Mutating an antibody Fv against gluconate 5-dehydrogenase

Target, gluconate 5-dehydrogenase from Pseudomonadota: MSALFDLTGKTALVTGSARGLGFAYAEGLAAAGARVILNDIRETLLAESVDALASKGYSAHGAAFDVTSEEAIEKAFAELDAQDIHVDILINNAGIQYRKPMVELELEKLAKSD

Starting Fv, with heavy (HC) and light (LC) chains each numbered sequentially: VH: QVQLVESGGGSVQPGRSLRLSCEASGFTYDDLADHWVRQPPGKGLEWVSSILASVILTAYADSVKGRFTISRDNARNSLYLQMNSLRLEDTAFYYCAKTVLIDKSLLRILIYWGQGTLVTVSS VL: QSVLTQPPSASGTPGQRVTISCSGSSSNIGSNKVYWYQQLPGTAPKLLIYRNNNRASGVPDRFSGSRSGTSASLAISGLRSEDEADYYCAASDNRRPGAHVFGTGTKVTVL

Predicted complex (target, then binder):
Amino acid sequence: MSALFDLTGKTALVTGSARGLGFAYAEGLAAAGARVILNDIRETLLAESVDALASKGYSAHGAAFDVTSEEAIEKAFAELDAQDIHVDILINNAGIQYRKPMVELELEKLAKSD
Amino acid sequence: QVQLVESGGGSVQPGRSLRLSCEASGFTYDDLADHWVRQPPGKGLEWVSSILASVILTAYADSVKGRFTISRDNARNSLYLQMNSLRLEDTAFYYCAKTVLIDKSLLRILIYWGQGTLVTVSS
Amino acid sequence: QSVLTQPPSASGTPGQRVTISCSGSSSNIGSNKVYWYQQLPGTAPKLLIYRNNNRASGVPDRFSGSRSGTSASLAISGLRSEDEADYYCAASDNRRPGAHVFGTGTKVTVL
């Protein structure tokens, strides 16, 4: 039963996660063993939220890209992909919308990771 | 005319600090990540550290973790490596490298390298 | 900490085919894309192959790469004297995001 909630070795990205429900999702995933990437455009707030999870011994990182910008989203995923950082779990807490084929391709890749 | 130029190398005693810089010029492509890679004289390449361009994520080799810090200054288009508590085994040529996206639609990348700067740690 | 294992040397005569193996583990080559670099004597490394089998801009088609399981291979067909260099494989290391590992290097000698 406990192995059913074991996310050790998985990487999660939670959009809009420096505060509120997104932070709660990120903390829950981290507590289950995931490496979490928090996202918020507000860099100082994001750093505080990352530090809060890190102080509990979780693997937490920040990504300060604008989730309302298709260009910024595409660049962030290109950075992750080029470094073979595979996002296994995507929690679209911020409600990201996409209109371009390249963005759809990157999302299909992330969706197929689980 | 893409160019990366390292600086800040030199000779120091063990326990001392150095700061390496890497200045990038001539880039017209999206940068994705920056790296420091070292090569002891007569030996092979060893990855030291990486930093992603807009995703706030850094990584370090176990041999340097806690002693070295990678950072960027986007306004100056510069990459740095702060090296504290230097040891004899840190003696090497230090290269900076930059991963760029040269074609968004084909997801084509290149990795550019500087020419290296020598760090010598000796008593 | 880990390294990718390469033969320390390989040699051939002009026109021959030379292959260089690169052996890793499930945490690196087994899960991630392989890159190859050429380092001519006294110079910085240059990218040859990215993401297993894609030639970088300006690299001749006599260079090719492949990956199978936890191993990778670089082939140089039609060997030329200017190919005399050190060759390194590299891959990401899954044990930590953004980590990388290089191969031990192979010196290619043209006889």

All structures and binding effects here are computed predictions, not measurements.

Mutant 1. Next to the starting baseline, the mutant with HC K104L and LC N32H is predicted to bind far worse. In the baseline, HC K104 in CDR-H3 only grazes target E74, while LC N32 in CDR-L1 rests against target D84. The mutant has no reliable bound structure. Losing a positive charge near an acidic helix may matter, but the effects of the two mutations cannot be separated.

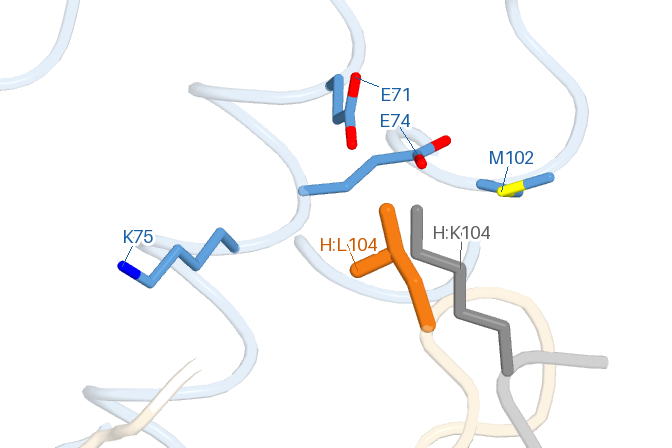
HC K104L near target E71, E74, K75 and M102, with the old side chain gray, the new one orange and target residues blue. Dashes in these pictures mark polar contacts in a single prediction; the text goes by what most predictions agree on, which may be fewer bonds.

Mutant 2. Per the model, binding after HC S54E and LC K33Y falls far below the baseline. HC S54 in CDR-H2 hydrogen-bonds to target E79 through its backbone and its hydroxyl, and LC K33 in CDR-L1 just reaches target D84. The mutant cannot be placed with confidence. Glutamate would set a negative charge beside target E79, a plausible cost, though the tyrosine may contribute too.

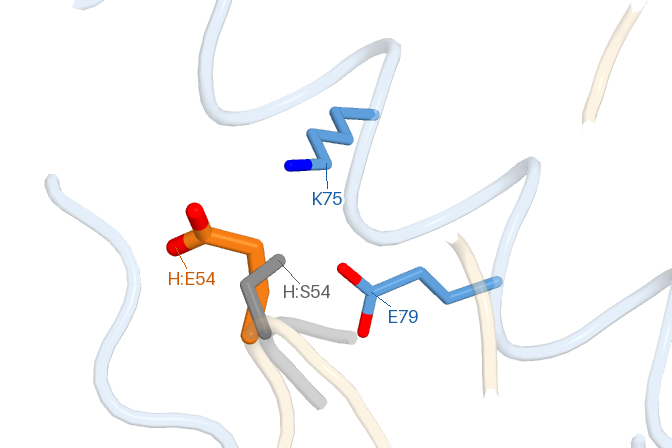
HC S54E with target K75 and E79.

Mutant 3. If you make HC K104Y and LC G98I, predicted binding drops steeply from the baseline. HC K104 has only marginal contact with target E74, as does LC G98 in CDR-L3 with target I85. No dependable complex emerges, and such light contacts do not explain the loss. Both this pair and mutant 1 remove the lysine, but replacing a flexible glycine with a branched residue could also distort CDR-L3.

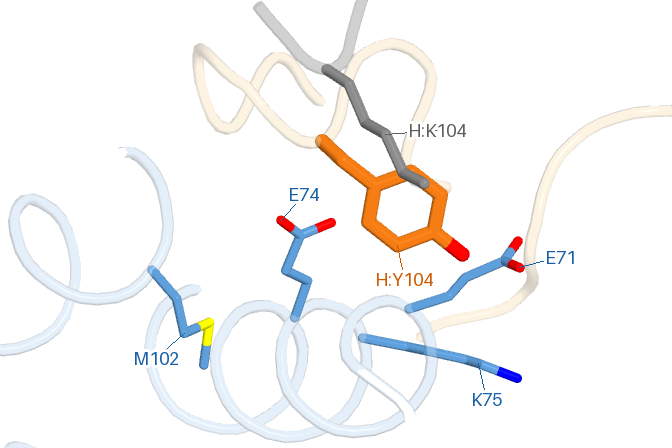
HC K104Y with target E71, E74, K75 and M102.

Mutant 4. With LC S31T and LC R51L in place, the target is expected to be engaged less well than by the baseline. LC S31 in CDR-L1 has no lasting target contact, whereas LC R51 in CDR-L2 forms a salt bridge with target D81. The mutant's binding geometry is uncertain. Leucine cannot pair with a carboxylate, which makes it the likelier cause.

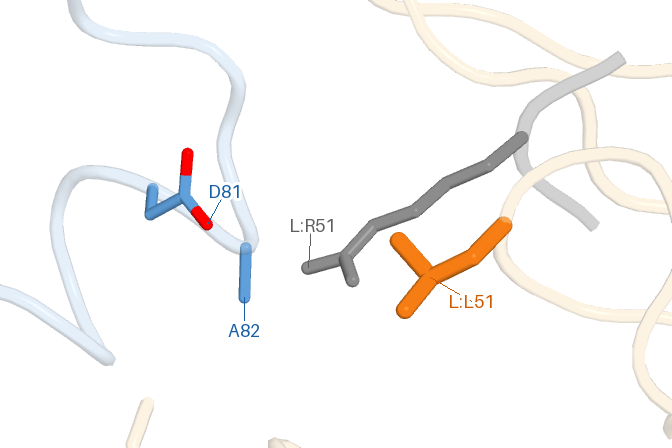
LC R51L with target D81 and A82.

Mutant 5. Against the baseline, LC S31T with LC K33H is predicted to make the Fv a better binder. LC position 31 still makes no steady contact. Where the lysine only brushed target D84, LC H33 packs against it and hydrogen-bonds to it through backbone and side chain. The compact, polar ring probably suits this aspartate better than a long, flexible lysine, although neither mutation is tested alone. Both enter the baseline.

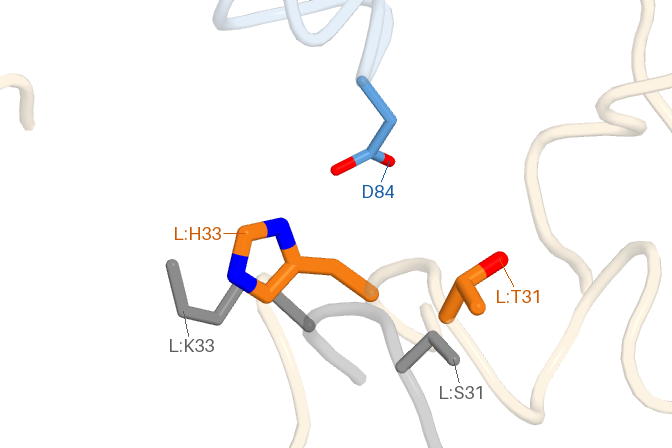
LC K33H and LC S31T with target D84.

Mutant 6. Compared with the new baseline, the LC N54E mutant is modelled as binding worse. Neither asparagine nor glutamate at this CDR-L2 position holds a contact with the target, so the contacts offer no explanation. Added negative charge may be unfavorable at a distance, since the light chain faces target D81 and D84. LC N54 stays.

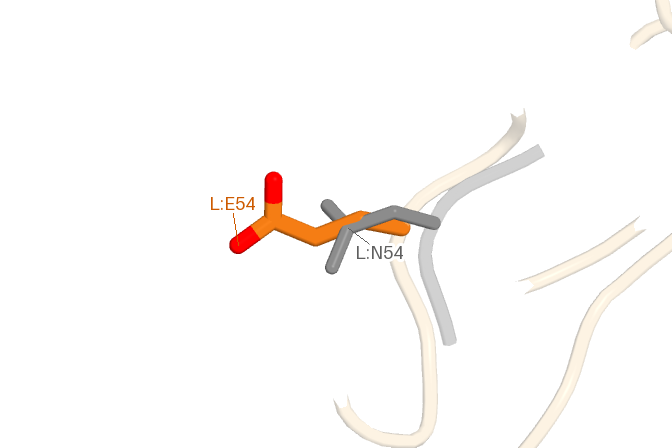
LC N54E, with no target residue close enough to draw.

Mutant 7. After HC L52Y and LC R51P, computed binding moves sharply downward from the baseline. HC L52 in CDR-H2 lies against target E79 and Q83, and LC R51 pairs with target D81. There is no trustworthy pose from which to read new contacts. Proline removes the charge and constrains the backbone, while tyrosine may crowd the target helix, so either could be responsible.

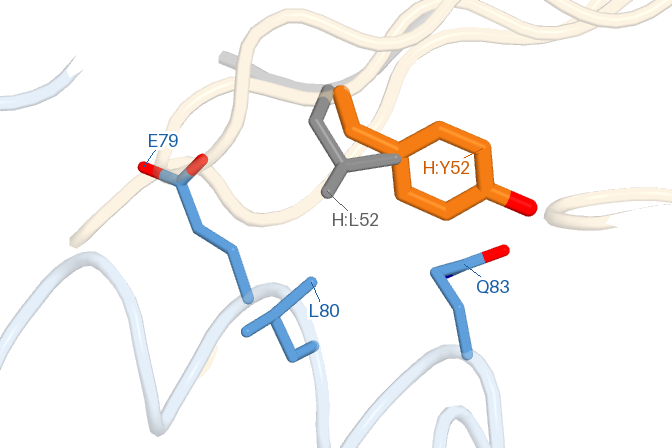
HC L52Y with target E79, L80 and Q83, the mutant laid onto the earlier design's pose.

Mutant 8. Make HC S54Y in the baseline, and predicted binding goes down. Tyrosine keeps the backbone hydrogen bond to target E79 and lies across target K75, A76 and E79, but the serine's side-chain bond is gone. HC D30 gains a salt bridge to target K75 as HC D31 loses its backbone bond there. HC V55 shifts from target A76 to L80, and HC L57 leaves target I85. The new packing apparently cannot make up for a small, well-placed hydroxyl.

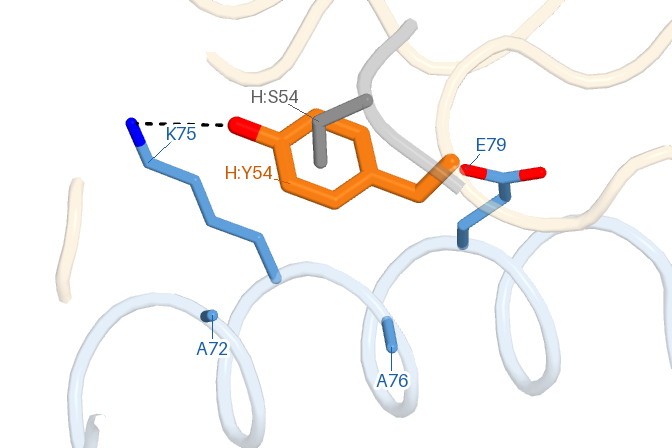
HC S54Y with target A72, K75, A76 and E79.

Mutant 9. LC R51V is predicted to leave the Fv a far poorer binder than the baseline. Valine is short and uncharged, so it cannot keep the salt bridge to target D81, and the model settles on no convincing complex. This single mutation isolates LC position 51 and supports the idea that losing its charge also hurts mutants 4 and 7.

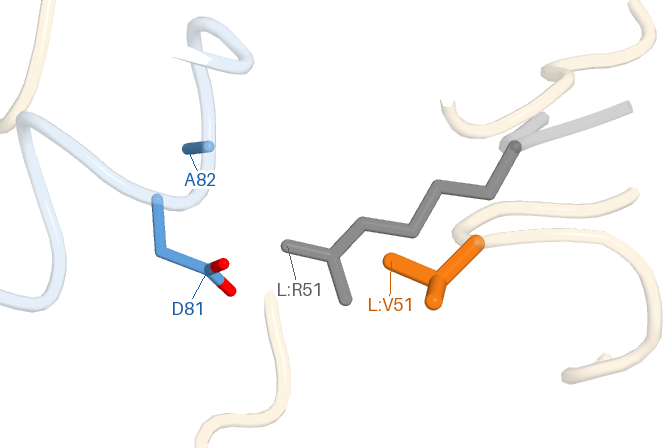
LC R51V with target D81 and A82.

Mutant 10. Next to the baseline, the LC R51K mutant is predicted to bind about equally well. Lysine preserves the salt bridge with target D81, and HC D30 picks up contact with target K75. Set beside leucine, proline and valine, this suggests that the position needs a positive charge on a long side chain, which either basic residue supplies. The baseline keeps arginine.

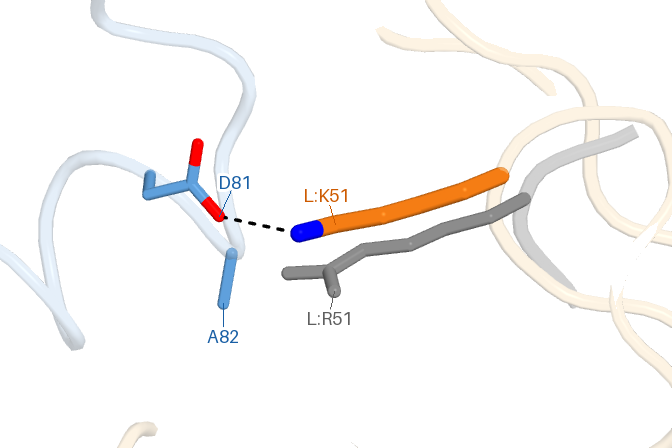
LC R51K with target D81 and A82.

Mutant 11. Per the model, binding after LC P97L rises above the baseline. Proline at this CDR-L3 position touches target R35, H61 and I85. Leucine keeps target H61 and I85 and reaches I37 in place of R35, while HC L57 gains contact with target H61. The longer aliphatic side chain seems to fit better into the largely hydrophobic patch where the target's strands meet its I85 loop. LC P97L is carried forward.

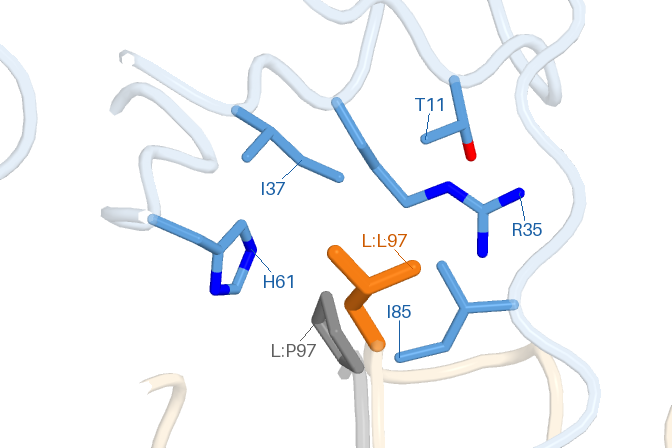
LC P97L with target T11, R35, I37, H61 and I85.

Mutant 12. If you make HC L57V in this baseline, expected binding declines. Leucine in CDR-H2 spans target H61 and I85, but valine reaches only H61, and LC L97 loses target I37. HC V55 also gives up its backbone bond to target A64 and its packing on F65, while HC I56 bonds to the backbone of target G62. Shortening the side chain appears to loosen the shared hydrophobic patch and shift the loop.

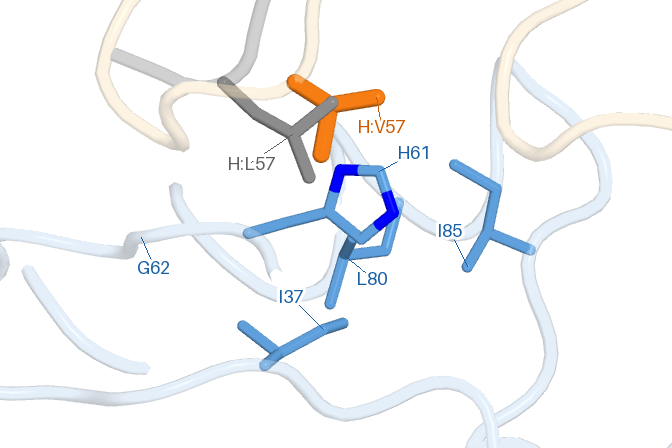
HC L57V with target I37, H61, G62, L80 and I85.

Mutant 13. With HC A53R in place, modelled engagement of the target is far weaker than the baseline's. The alanine backbone in CDR-H2 hydrogen-bonds to target E79, whereas arginine hardly meets that residue despite its opposite charge. HC L52 loses target L80, and backbone pairing again moves from HC V55 and target A64 to HC I56 and target G62. The turn probably needs a small residue to sit close around the carboxylate.

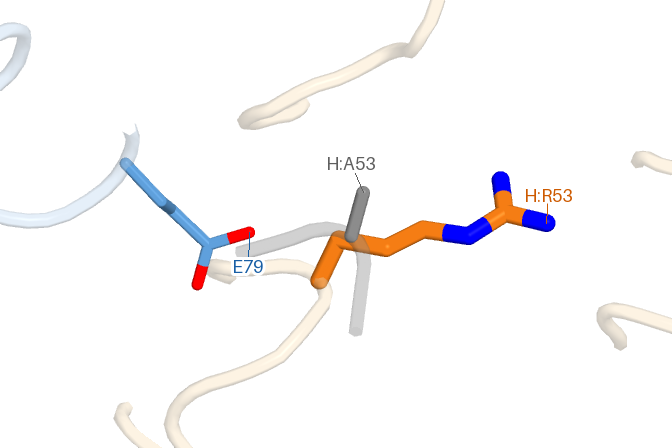
HC A53R with target E79.

Mutant 14. Against the baseline, HC A53N with HC V55Y is predicted to give a much poorer binder. HC N53 retains the backbone bond to target E79. HC V55 nestles among target A63, F65 and A76, with backbone bonds to A64 and E79, but tyrosine merely skims target G62, A63 and A64. HC L57 also loses target I85, and LC S92 loses target D84. The ring is probably too large for the valine's niche, though a cost from the asparagine cannot be excluded.

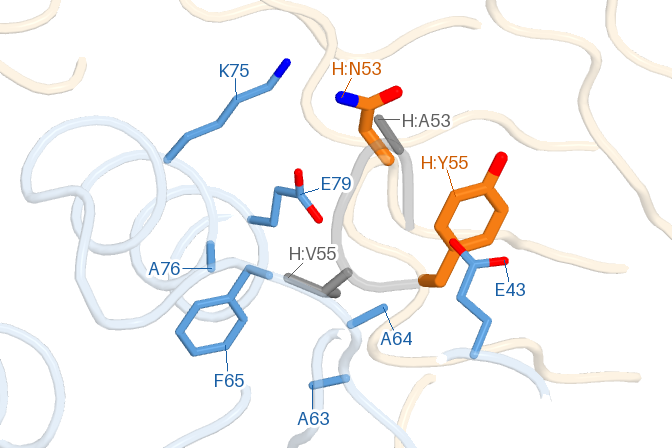
HC V55Y and HC A53N with target E43, A63, A64, F65, K75, A76 and E79.

Mutant 15. Beside the baseline, the HC S54D mutant is computed to bind far worse. Aspartate keeps the backbone bond to target E79 and gains a salt bridge to target K75, but it replaces the hydroxyl's hydrogen bond with a like charge next to E79. HC V55 loses its bond to target A64 and its contact with F65. Repulsion likely outweighs the new ion pair. Glutamate, tyrosine and aspartate together point to a need for a small, neutral hydrogen-bond donor here.

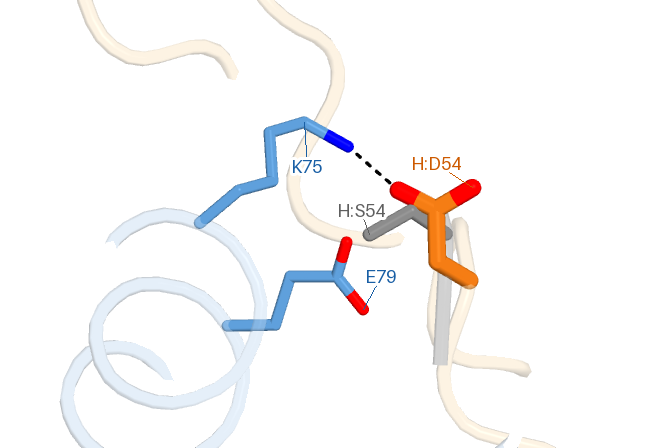
HC S54D with target K75 and E79.

Mutant 16. After LC H100Q, modelled binding moves upward relative to the baseline. Histidine at this CDR-L3 position hydrogen-bonds to target Q83, while glutamine makes only glancing contact. Target Q83 instead bonds to HC S50 and loses its contact with HC A33. It may sit more comfortably with its new partner, but this exchange does not clearly explain the gain. LC H100Q joins the baseline.

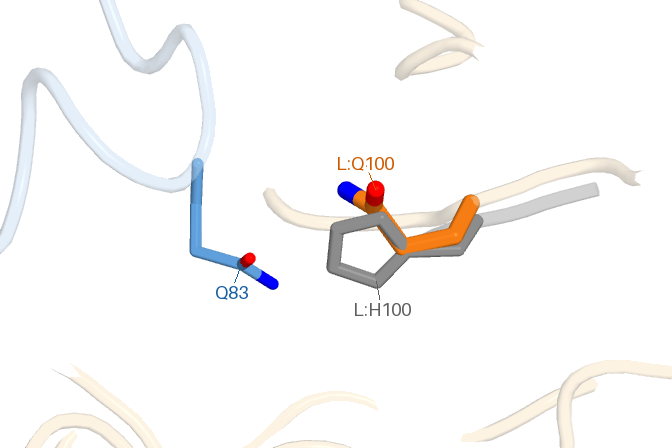
LC H100Q with target Q83.

Mutant 17. Make LC S92G, and predicted binding stays about level with the baseline. Serine in CDR-L3 hydrogen-bonds to target D84 and the backbone of Q83, and also packs against D84. Glycine offers just a backbone bond to target D84. LC H33 loses its side-chain bond to that aspartate, while LC N32 gains a bond to target H86. These changes seem to balance, and the baseline keeps serine.

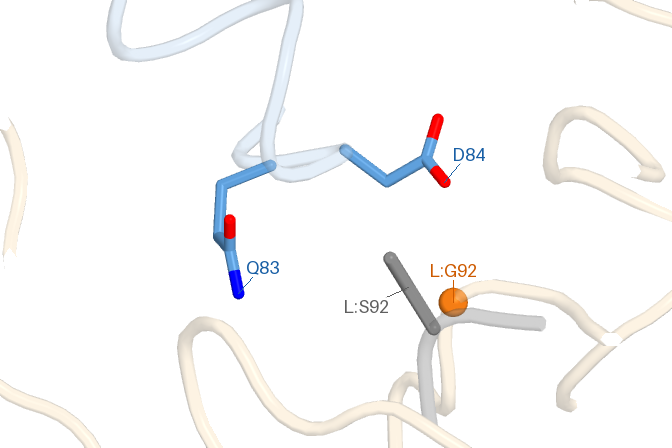
LC S92G with target Q83 and D84.

The best design overall is mutant 16, which carries LC S31T, K33H, P97L and H100Q with an unchanged heavy chain. It is predicted to bind far better than the starting Fv, and its interface is modelled with confidence.

Final sequence: VH: QVQLVESGGGSVQPGRSLRLSCEASGFTYDDLADHWVRQPPGKGLEWVSSILASVILTAYADSVKGRFTISRDNARNSLYLQMNSLRLEDTAFYYCAKTVLIDKSLLRILIYWGQGTLVTVSS VL: QSVLTQPPSASGTPGQRVTISCSGSSSNIGTNHVYWYQQLPGTAPKLLIYRNNNRASGVPDRFSGSRSGTSASLAISGLRSEDEADYYCAASDNRRLGAQVFGTGTKVTVL

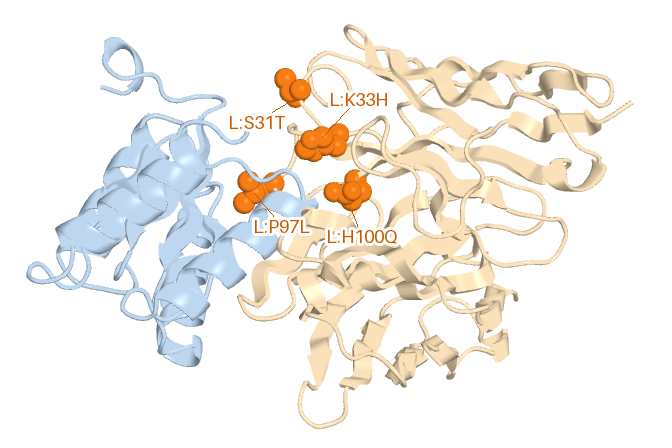
The whole final complex, with the target pale blue, the binder pale orange and side chains that differ from the start as orange spheres.

The predictions favor a binder that holds the target helix from K75 to Q83 along with the neighboring strands and loops. At its center is a compact CDR-H2 turn, where the backbones of HC A53, S54 and V55 hydrogen-bond to target E79. The preferred side chains are a small one at HC 53, a small hydroxyl at HC 54 and a compact hydrophobe at HC 55, whose backbone also pairs with target A64. HC L32 and L52 lie along the helix. Leucines at HC 57 and LC 97 cover target I37, H61 and I85, where their reach is favored over valine and proline, respectively.

At the acidic end of the helix, the predictions favor arginine or lysine at LC 51 for target D81, and probably histidine at LC 33 for target D84. Glutamine is preferred to histidine at LC 100, with HC S50 bonding to target Q83, and LC 92 accepts serine or glycine. The changes to avoid are bulk in the CDR-H2 turn, acidic residues at HC 54 or LC 54, and loss of the positive charge at LC 51. Replacing HC K104 also looks risky, although it is only tested in pairs. On this target, a new salt bridge or extra packing is not predicted to pay if it disturbs the hydrogen bonds around E79.